User: The target is the AbiEi antitoxin C-terminal domain-containing protein, a bacterial protein, and the binder is a 79-residue minibinder. I'd like to learn what improves a design here, one step at a time.
Target sequence: MYILNAQDRKVNLDRYALANMLYAPSYVSLEAALNFYGLIPERVTDVTSVSTRKTMQFKNDLGNFTYQHIHPKAFRGFKKAGEGADSFFLAEPEKAVVDFLYLNLHRFDGNTQQILEESYRFQNIEDLSAKRLLELAKLFETKKLMRVVRDLARWIKEAQSLPAGRE
Starting binder sequence: MKKYKVHIIDDEDEEYDGIAEVDPNDSDDAMSEAKVYYKDKKKNVIKEGLFVPNLADPNTAFLVLPDGEILKIILLKEL
How does the starting design sit?

Reply: It lies across a target surface that is rich in phenylalanine and dotted with basic residues. At one edge, the binder's loop residues D28, A30 and M31 meet the target's R76, F78, K79 and F89, and E33 on strand 3 forms a salt bridge with the target's R76. In the middle, the binder's L50, V52, P53 and L55 cover F75, R76, S87, F88 and F89, with A56 against M21. At the other edge, F62, V64 and I70 rest on A24, P25, T52, R53 and P72. These poses and binding calls alike are computed by structure prediction; none has been measured. Each step is compared with the template, the best design so far.

User: Step 1 makes two substitutions, D28L in the loop and E33F on strand 3. What happens?

Reply: The predicted effect is negative, so the template is unchanged. Before, the binder's D28 lies against the target's K79 and E33 pairs with R76. Afterwards, neither L28 nor F33 is placed with any confidence. A plausible reason is that both substitutions remove a negative charge facing a basic part of the target, though the pair can't be untangled.

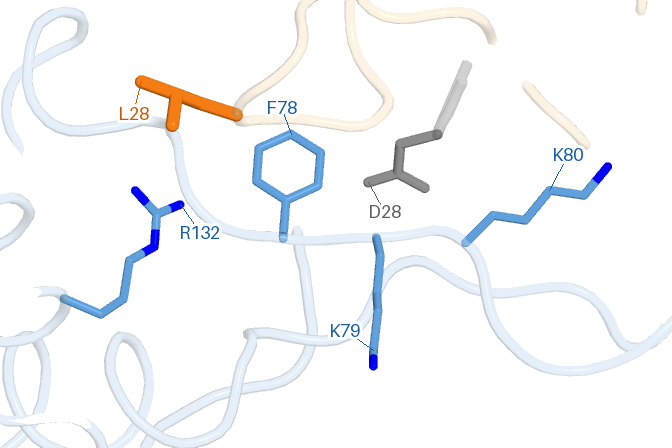
Close-up of D28L laid onto the earlier design's pose, with the old side chain in gray, the new one in orange and the target's F78, K79, K80 and R132 in blue. Here and below, any dashes link polar atoms that lie close in one sampled model; a bond that most other predictions lack is treated as absent in the text.

User: Step 2 is a single substitution on strand 6, I70L. Does that matter?

Reply: It does: predicted binding is stronger, and L70 is carried forward in the template. The new leucine rests on the same target residues as the isoleucine did, P25 and R53. Elsewhere, the binder's D28 lets go of K79. The contacts don't explain the gain; the two side chains are equally greasy and differ only in shape.

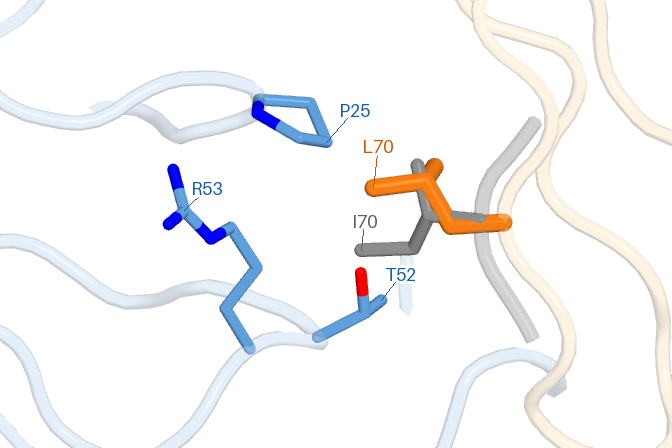
Close-up of I70L beside the target's P25, T52 and R53.

User: Step 3 combines E33Q, L50F on strand 4 and P66A in a loop. How does the trio do?

Reply: It ranks far lower than the template, which stays. Q33 has no lasting contact with the target, where E33 had its salt bridge to R76. F50 keeps R76 but loses F75, and A66 grazes H71 and P72 much as P66 did. M31 does pick up F75. Glutamine is close to glutamate in size but uncharged, so losing the charge pair probably contributes; how much belongs to the other two is unknown.

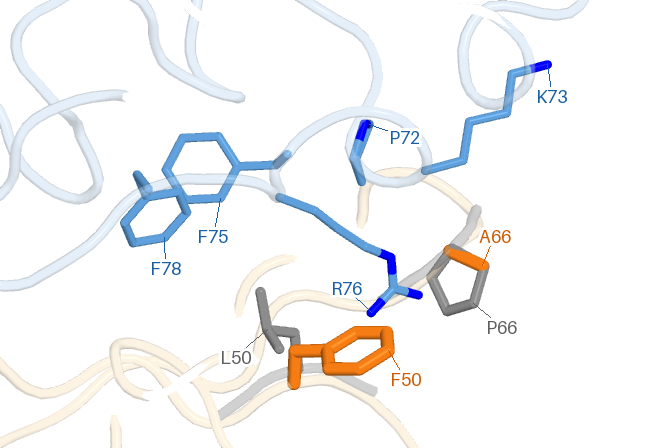
Close-up of L50F and P66A with the target's P72, K73, F75, R76 and F78.

User: In step 4, M31P in the loop comes with L50D. What is the verdict?

Reply: The modelled interface deteriorates badly, and the template is kept. In it, the binder's M31 covers the target's R76, while L50 covers both F75 and R76. Neither P31 nor D50 gets a trustworthy position. An aspartate is a poor partner for the aromatic F75, which may be part of the trouble, but this pair alone can't say whether the proline hurts too.

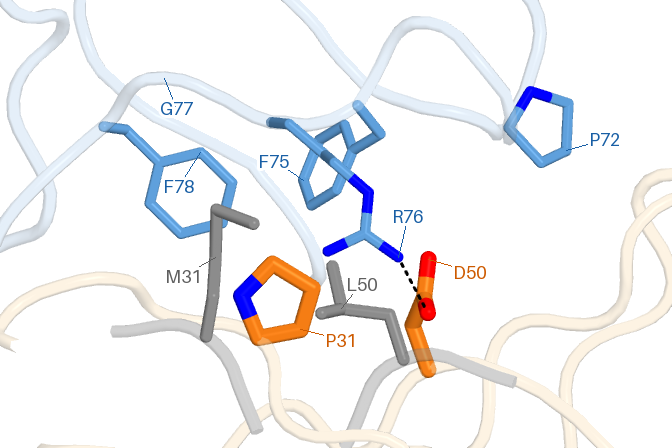
Close-up of M31P and L50D with the target's P72, F75, R76, G77 and F78.

User: Step 5 pairs E33Q with L55T, a loop residue. Better or worse?

Reply: Much worse: the pair is far inferior by the score and isn't kept. The template's L55 nestles among the target's K80, S87, F88 and F89, and E33 holds R76. The model is unsure where either replacement goes. Threonine is smaller and more polar than leucine, so it likely covers the two phenylalanines less well, but E33Q changes at the same time.

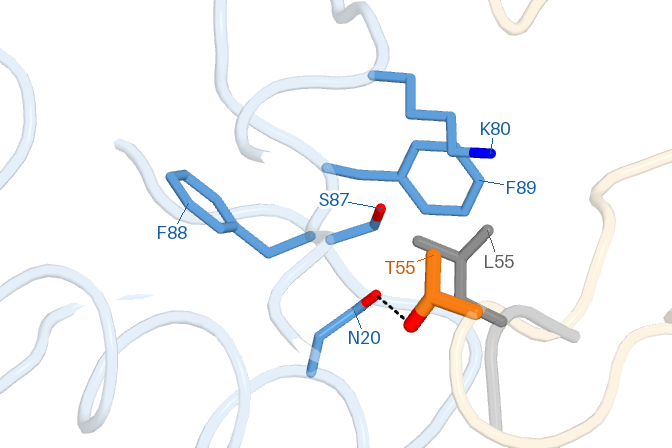
Close-up of L55T with the target's N20, K80, S87, F88 and F89.

User: Step 6 swaps neighbouring strand 4 positions, L50V and V52W. Does the large tryptophan change the ranking?

Reply: Hardly at all; the pair is level with the template, which therefore stays. V52 touches only the target's F89, whereas W52 reaches N20, A24, P25, S26, F75, F78 and F89, and its side chain hydrogen-bonds to the backbone of S26. V50 trades F75 for F78 while keeping R76. Meanwhile A30 loses F78, and V64 gives up P72 for P25 and F75. Perhaps the tryptophan's gains are offset by this reshuffling.

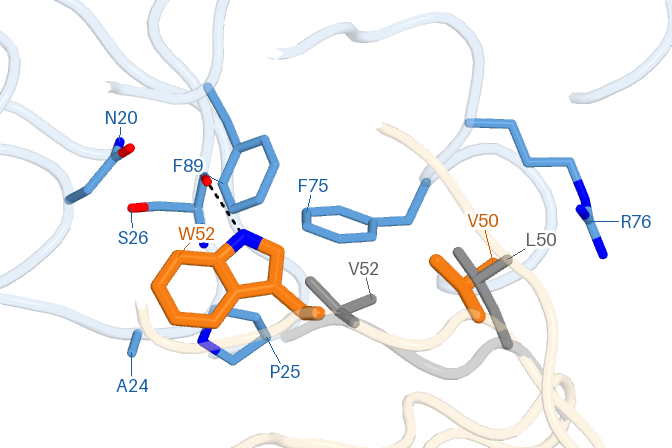
Close-up of V52W and L50V with the target's N20, A24, P25, S26, F75, R76 and F89.

User: Step 7 tries M31E together with L50F. What does the prediction say?

Reply: Predicted binding is far weaker, and neither substitution is carried forward. The template's M31 on R76 and L50 on F75 and R76 give way to side chains that can't be placed reliably. A glutamate near R76 might sound attractive, but the model shows no dependable new salt bridge. The contacts don't reveal which substitution does more harm.

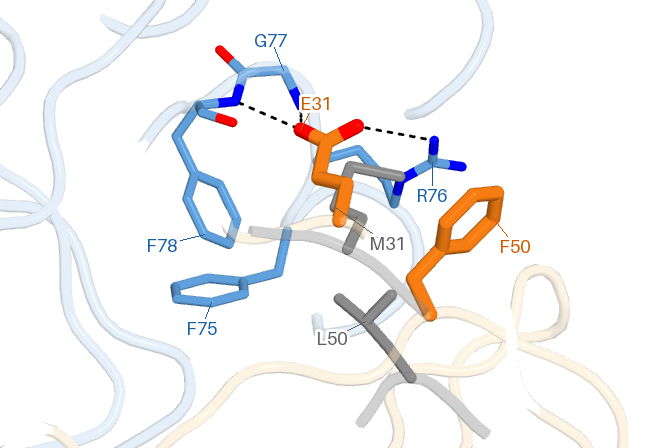
Close-up of M31E and L50F with the target's F75, R76, G77 and F78.

User: Step 8 puts a ring in the loop with D28F and lengthens strand 4's side chain with V52L. And the result?

Reply: This pair ranks lower, leaving the template as it was. L52 does spread from F89 onto the target's P25, F75 and F78, but F28 only brushes F78 and E92, where D28 had no steady contact. At the same time, E33 loses its salt bridge with R76 and L50 loses F75. The lost charge pair may outweigh the extra greasy contact.

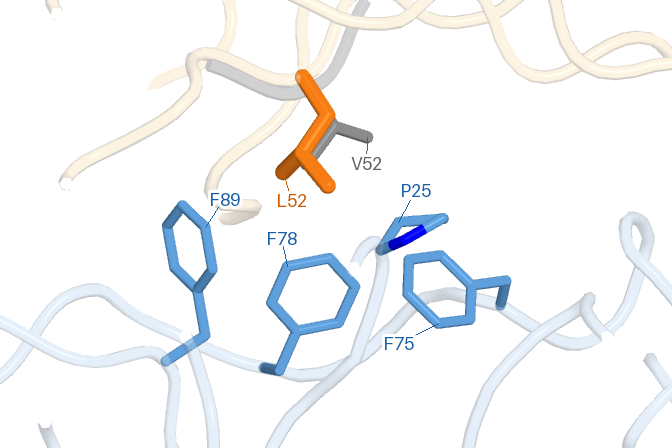
Close-up of V52L with the target's P25, F75, F78 and F89.

User: Step 9 has three substitutions: D28R, M31L and L50F. Does a basic residue suit position 28?

Reply: Not in this company: the predicted effect is negative, and the template stands. R28 forms a salt bridge with the target's E92 but also sits close to R132, a like charge. L31 covers R76 and F78, while F50 keeps only R76. The binder's D29 now pairs with R76 and R132, yet lies near E92, and E33 loses R76. One likely factor is that the new attractions come with new repulsions.

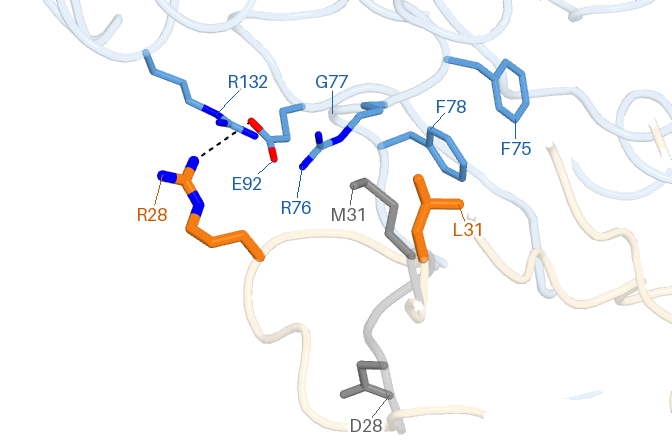
Close-up of M31L and D28R with the target's F75, R76, G77, F78, E92 and R132.

User: Step 10 is L50D on its own. Can an acid work there, next to R76?

Reply: Predicted binding is weaker, so L50 remains in the template. D50 does form a salt bridge with the target's R76, but F75 is no longer covered and E33 loses its own bridge to that same arginine. P53 gains F89. It looks like an exchange of one charge pair for another, paid for with greasy contact. Since nothing else changes, this loss belongs to L50D itself.

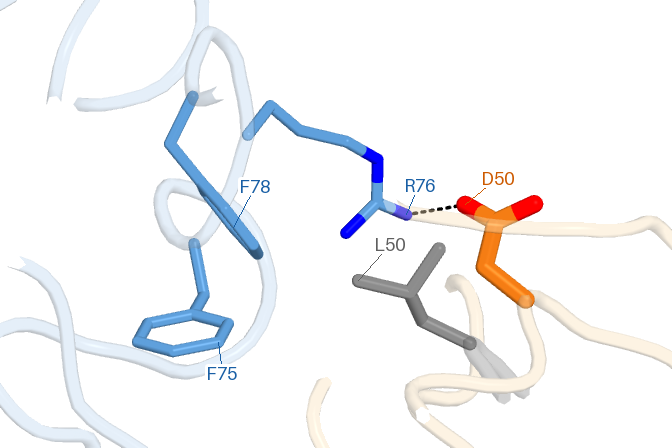
Close-up of L50D with the target's F75, R76 and F78.

User: Step 11 places two prolines side by side in the loop, A30P and M31P, and adds K72L on strand 6. What now?

Reply: The modelled interface improves, and all three substitutions join the template. P30 holds the target's F78 and F89 but drops K79; P31 keeps R76 and adds F78. V52 gains P25 and P53 gains F89, while L50 loses F75 and L70 loses R53. Residue 72 touches nothing on the target before or after. Proline is rigid, so the pair may steady the loop, but the credit can't be divided among the three.

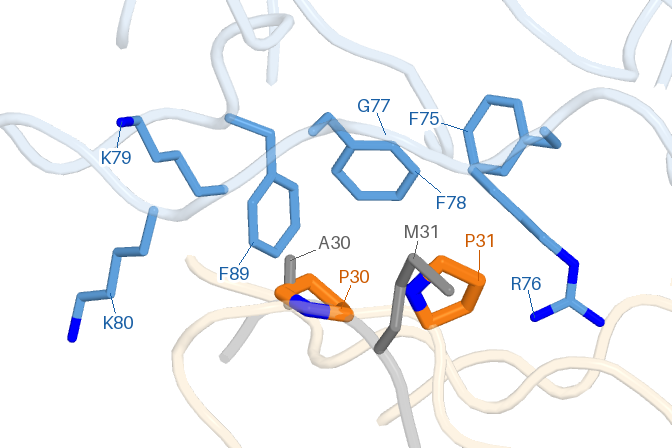
Close-up of A30P and M31P with the target's F75, R76, G77, F78, K79, K80 and F89.

User: Step 12 returns to E33F, this time with V52A. How does it rank?

Reply: Far lower, and the template holds. There, E33 bridges to the target's R76 and V52 covers P25, F75 and F89; F33 and A52 both lack a confident position. Phenylalanine can't replace the charge, and alanine is smaller than valine, so both probably cost something, in unknown shares.

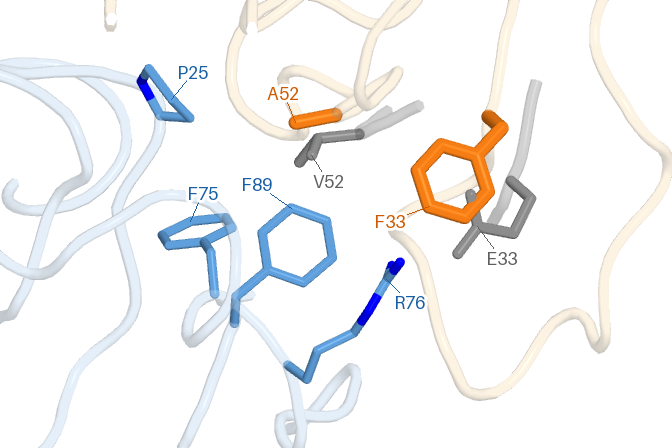
Close-up of V52A and E33F with the target's P25, F75, R76 and F89.

User: Step 13 brings P30W, V64S on strand 5 and P66Q. Does the trio help?

Reply: No, it is far inferior by the score and is dropped. W30 stays on the target's F78 and gains K79, but loses F89. S64 merely skims T52 and P72, which V64 covered firmly, and Q66 grazes H71 and P72 just as P66 did. Serine is small and polar, which probably suits that spot less well than valine, though three substitutions are mixed here.

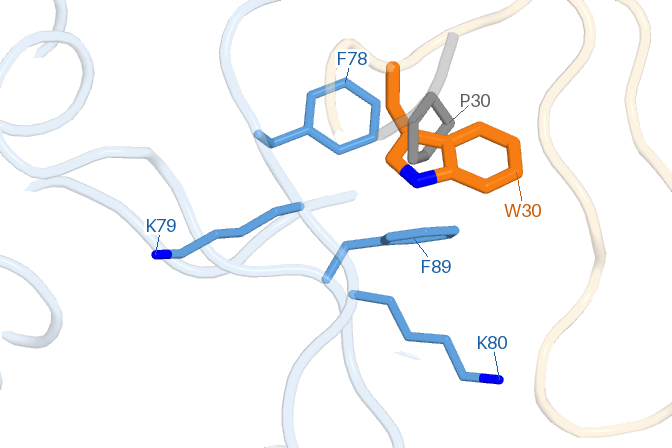
Close-up of P30W with the target's F78, K79, K80 and F89.

User: Step 14 moves away from the interface, with D11E in a loop and D23N on strand 2. Any effect?

Reply: Yes, this pair ranks higher, and E11 and N23 enter the template. Neither position has steady contact with the target, before or after, so the contacts don't explain the gain. Nor can it be assigned to one of the two.

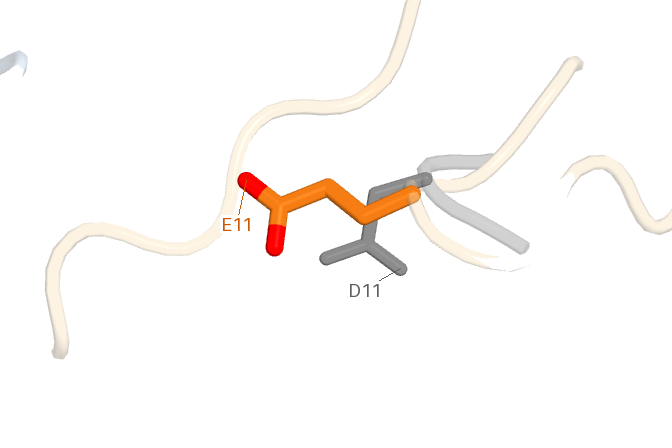
Close-up of D11E, with no target residue near enough to be drawn.

User: Step 15 combines L50M, L65Q on strand 5 and P66G. Where does that leave us?

Reply: With the same template, because predicted binding is weaker. M50 settles on the target's R76, whereas L50 lightly touched P72, F75 and R76. Q65 and G66 still only skim the surface, though D67 gains a salt bridge with K73. Against that, P31 loses R76, V52 loses P25 and V64 loses T52. Those scattered losses may outweigh the new bridge.

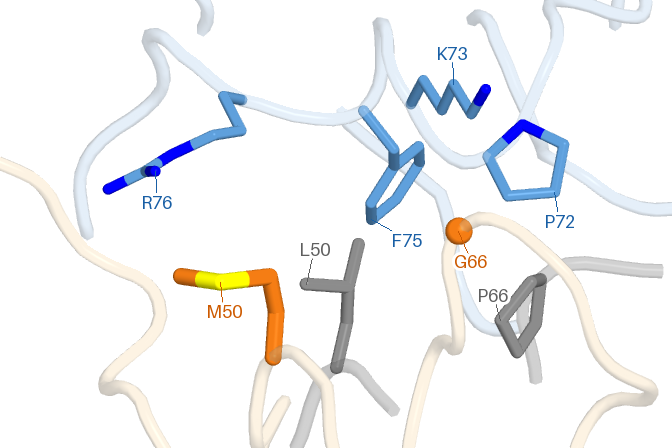
Close-up of L50M and P66G with the target's P72, K73, F75 and R76.

User: Step 16 keeps the acid but shortens it, E33D, alongside L50V. Is the charge enough?

Reply: Not for this pair, which ranks far lower and leaves the template intact. D33 still bridges to the target's R76, and V50 still lightly touches F75 and R76, though not P72. Both side chains are shorter, which may loosen the fit, but the contacts hardly account for so large a drop.

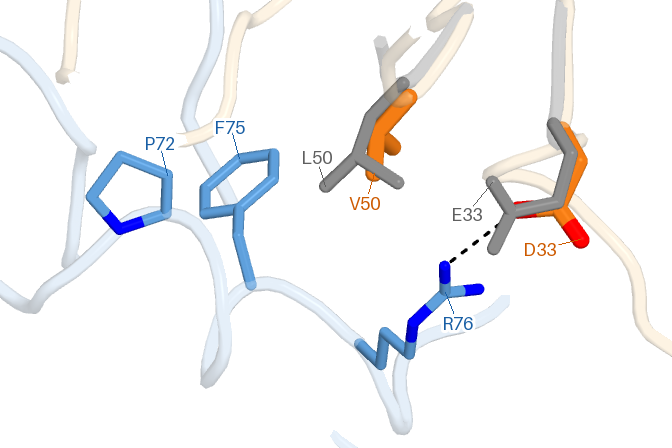
Close-up of L50V and E33D with the target's P72, F75 and R76.

User: So which design finishes on top, and how does it sit?

Reply: The template from step 14 does, carrying D11E, D23N, A30P, M31P, I70L and K72L. It ranks far higher than the starting design, and its modelled interface is confident. The binder's D29 rests on K79, though near the like-charged E92; P30 and P31 cover F75, R76, F78 and F89; E33 bridges to R76. V52, P53 and L55 line the phenylalanines, A56 meets M21, and F62, V64 and L70 cover A24, P25, T52 and P72.
Final binder sequence: MKKYKVHIIDEEDEEYDGIAEVNPNDSDDPPSEAKVYYKDKKKNVIKEGLFVPNLADPNTAFLVLPDGELLLIILLKEL

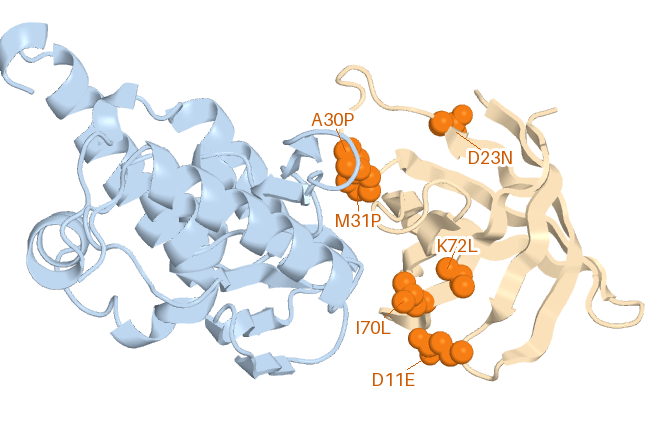
The whole final complex, with the target in pale blue, the binder in pale orange and the side chains that differ from the start as orange spheres.

User: What, then, does this target want from a binder?

Reply: The predictions favor a greasy surface with one well-placed acid. At binder position 33, they favor glutamate facing the target's R76: glutamine, phenylalanine and aspartate all appear only in losing combinations, though never alone. Position 50 favors leucine near F75 and R76. Aspartate loses there by itself, and valine, phenylalanine and methionine never bring a gain in company.

Around P25, F75 and F89, position 52 suits a mid-sized greasy side chain; tryptophan breaks even alongside L50V, while alanine and leucine sit in losing sets. Leucine at 55 and valine at 64 look worth keeping over small polar replacements, with the same doubt about mixed substitutions. Leucine at 70, against P25, is the clearest gain, since it was tested alone.

In the loop, prolines at 30 and 31 are favored as part of a winning trio, while leucine, phenylalanine or arginine at 28 appears only in losing sets. What to avoid, then, is giving up the acid at 33, placing one at 50, or trading greasy cover for a new salt bridge. Finally, the gain with D11E and D23N is a reminder that residues away from the target can matter to the prediction, even when the contacts don't say why.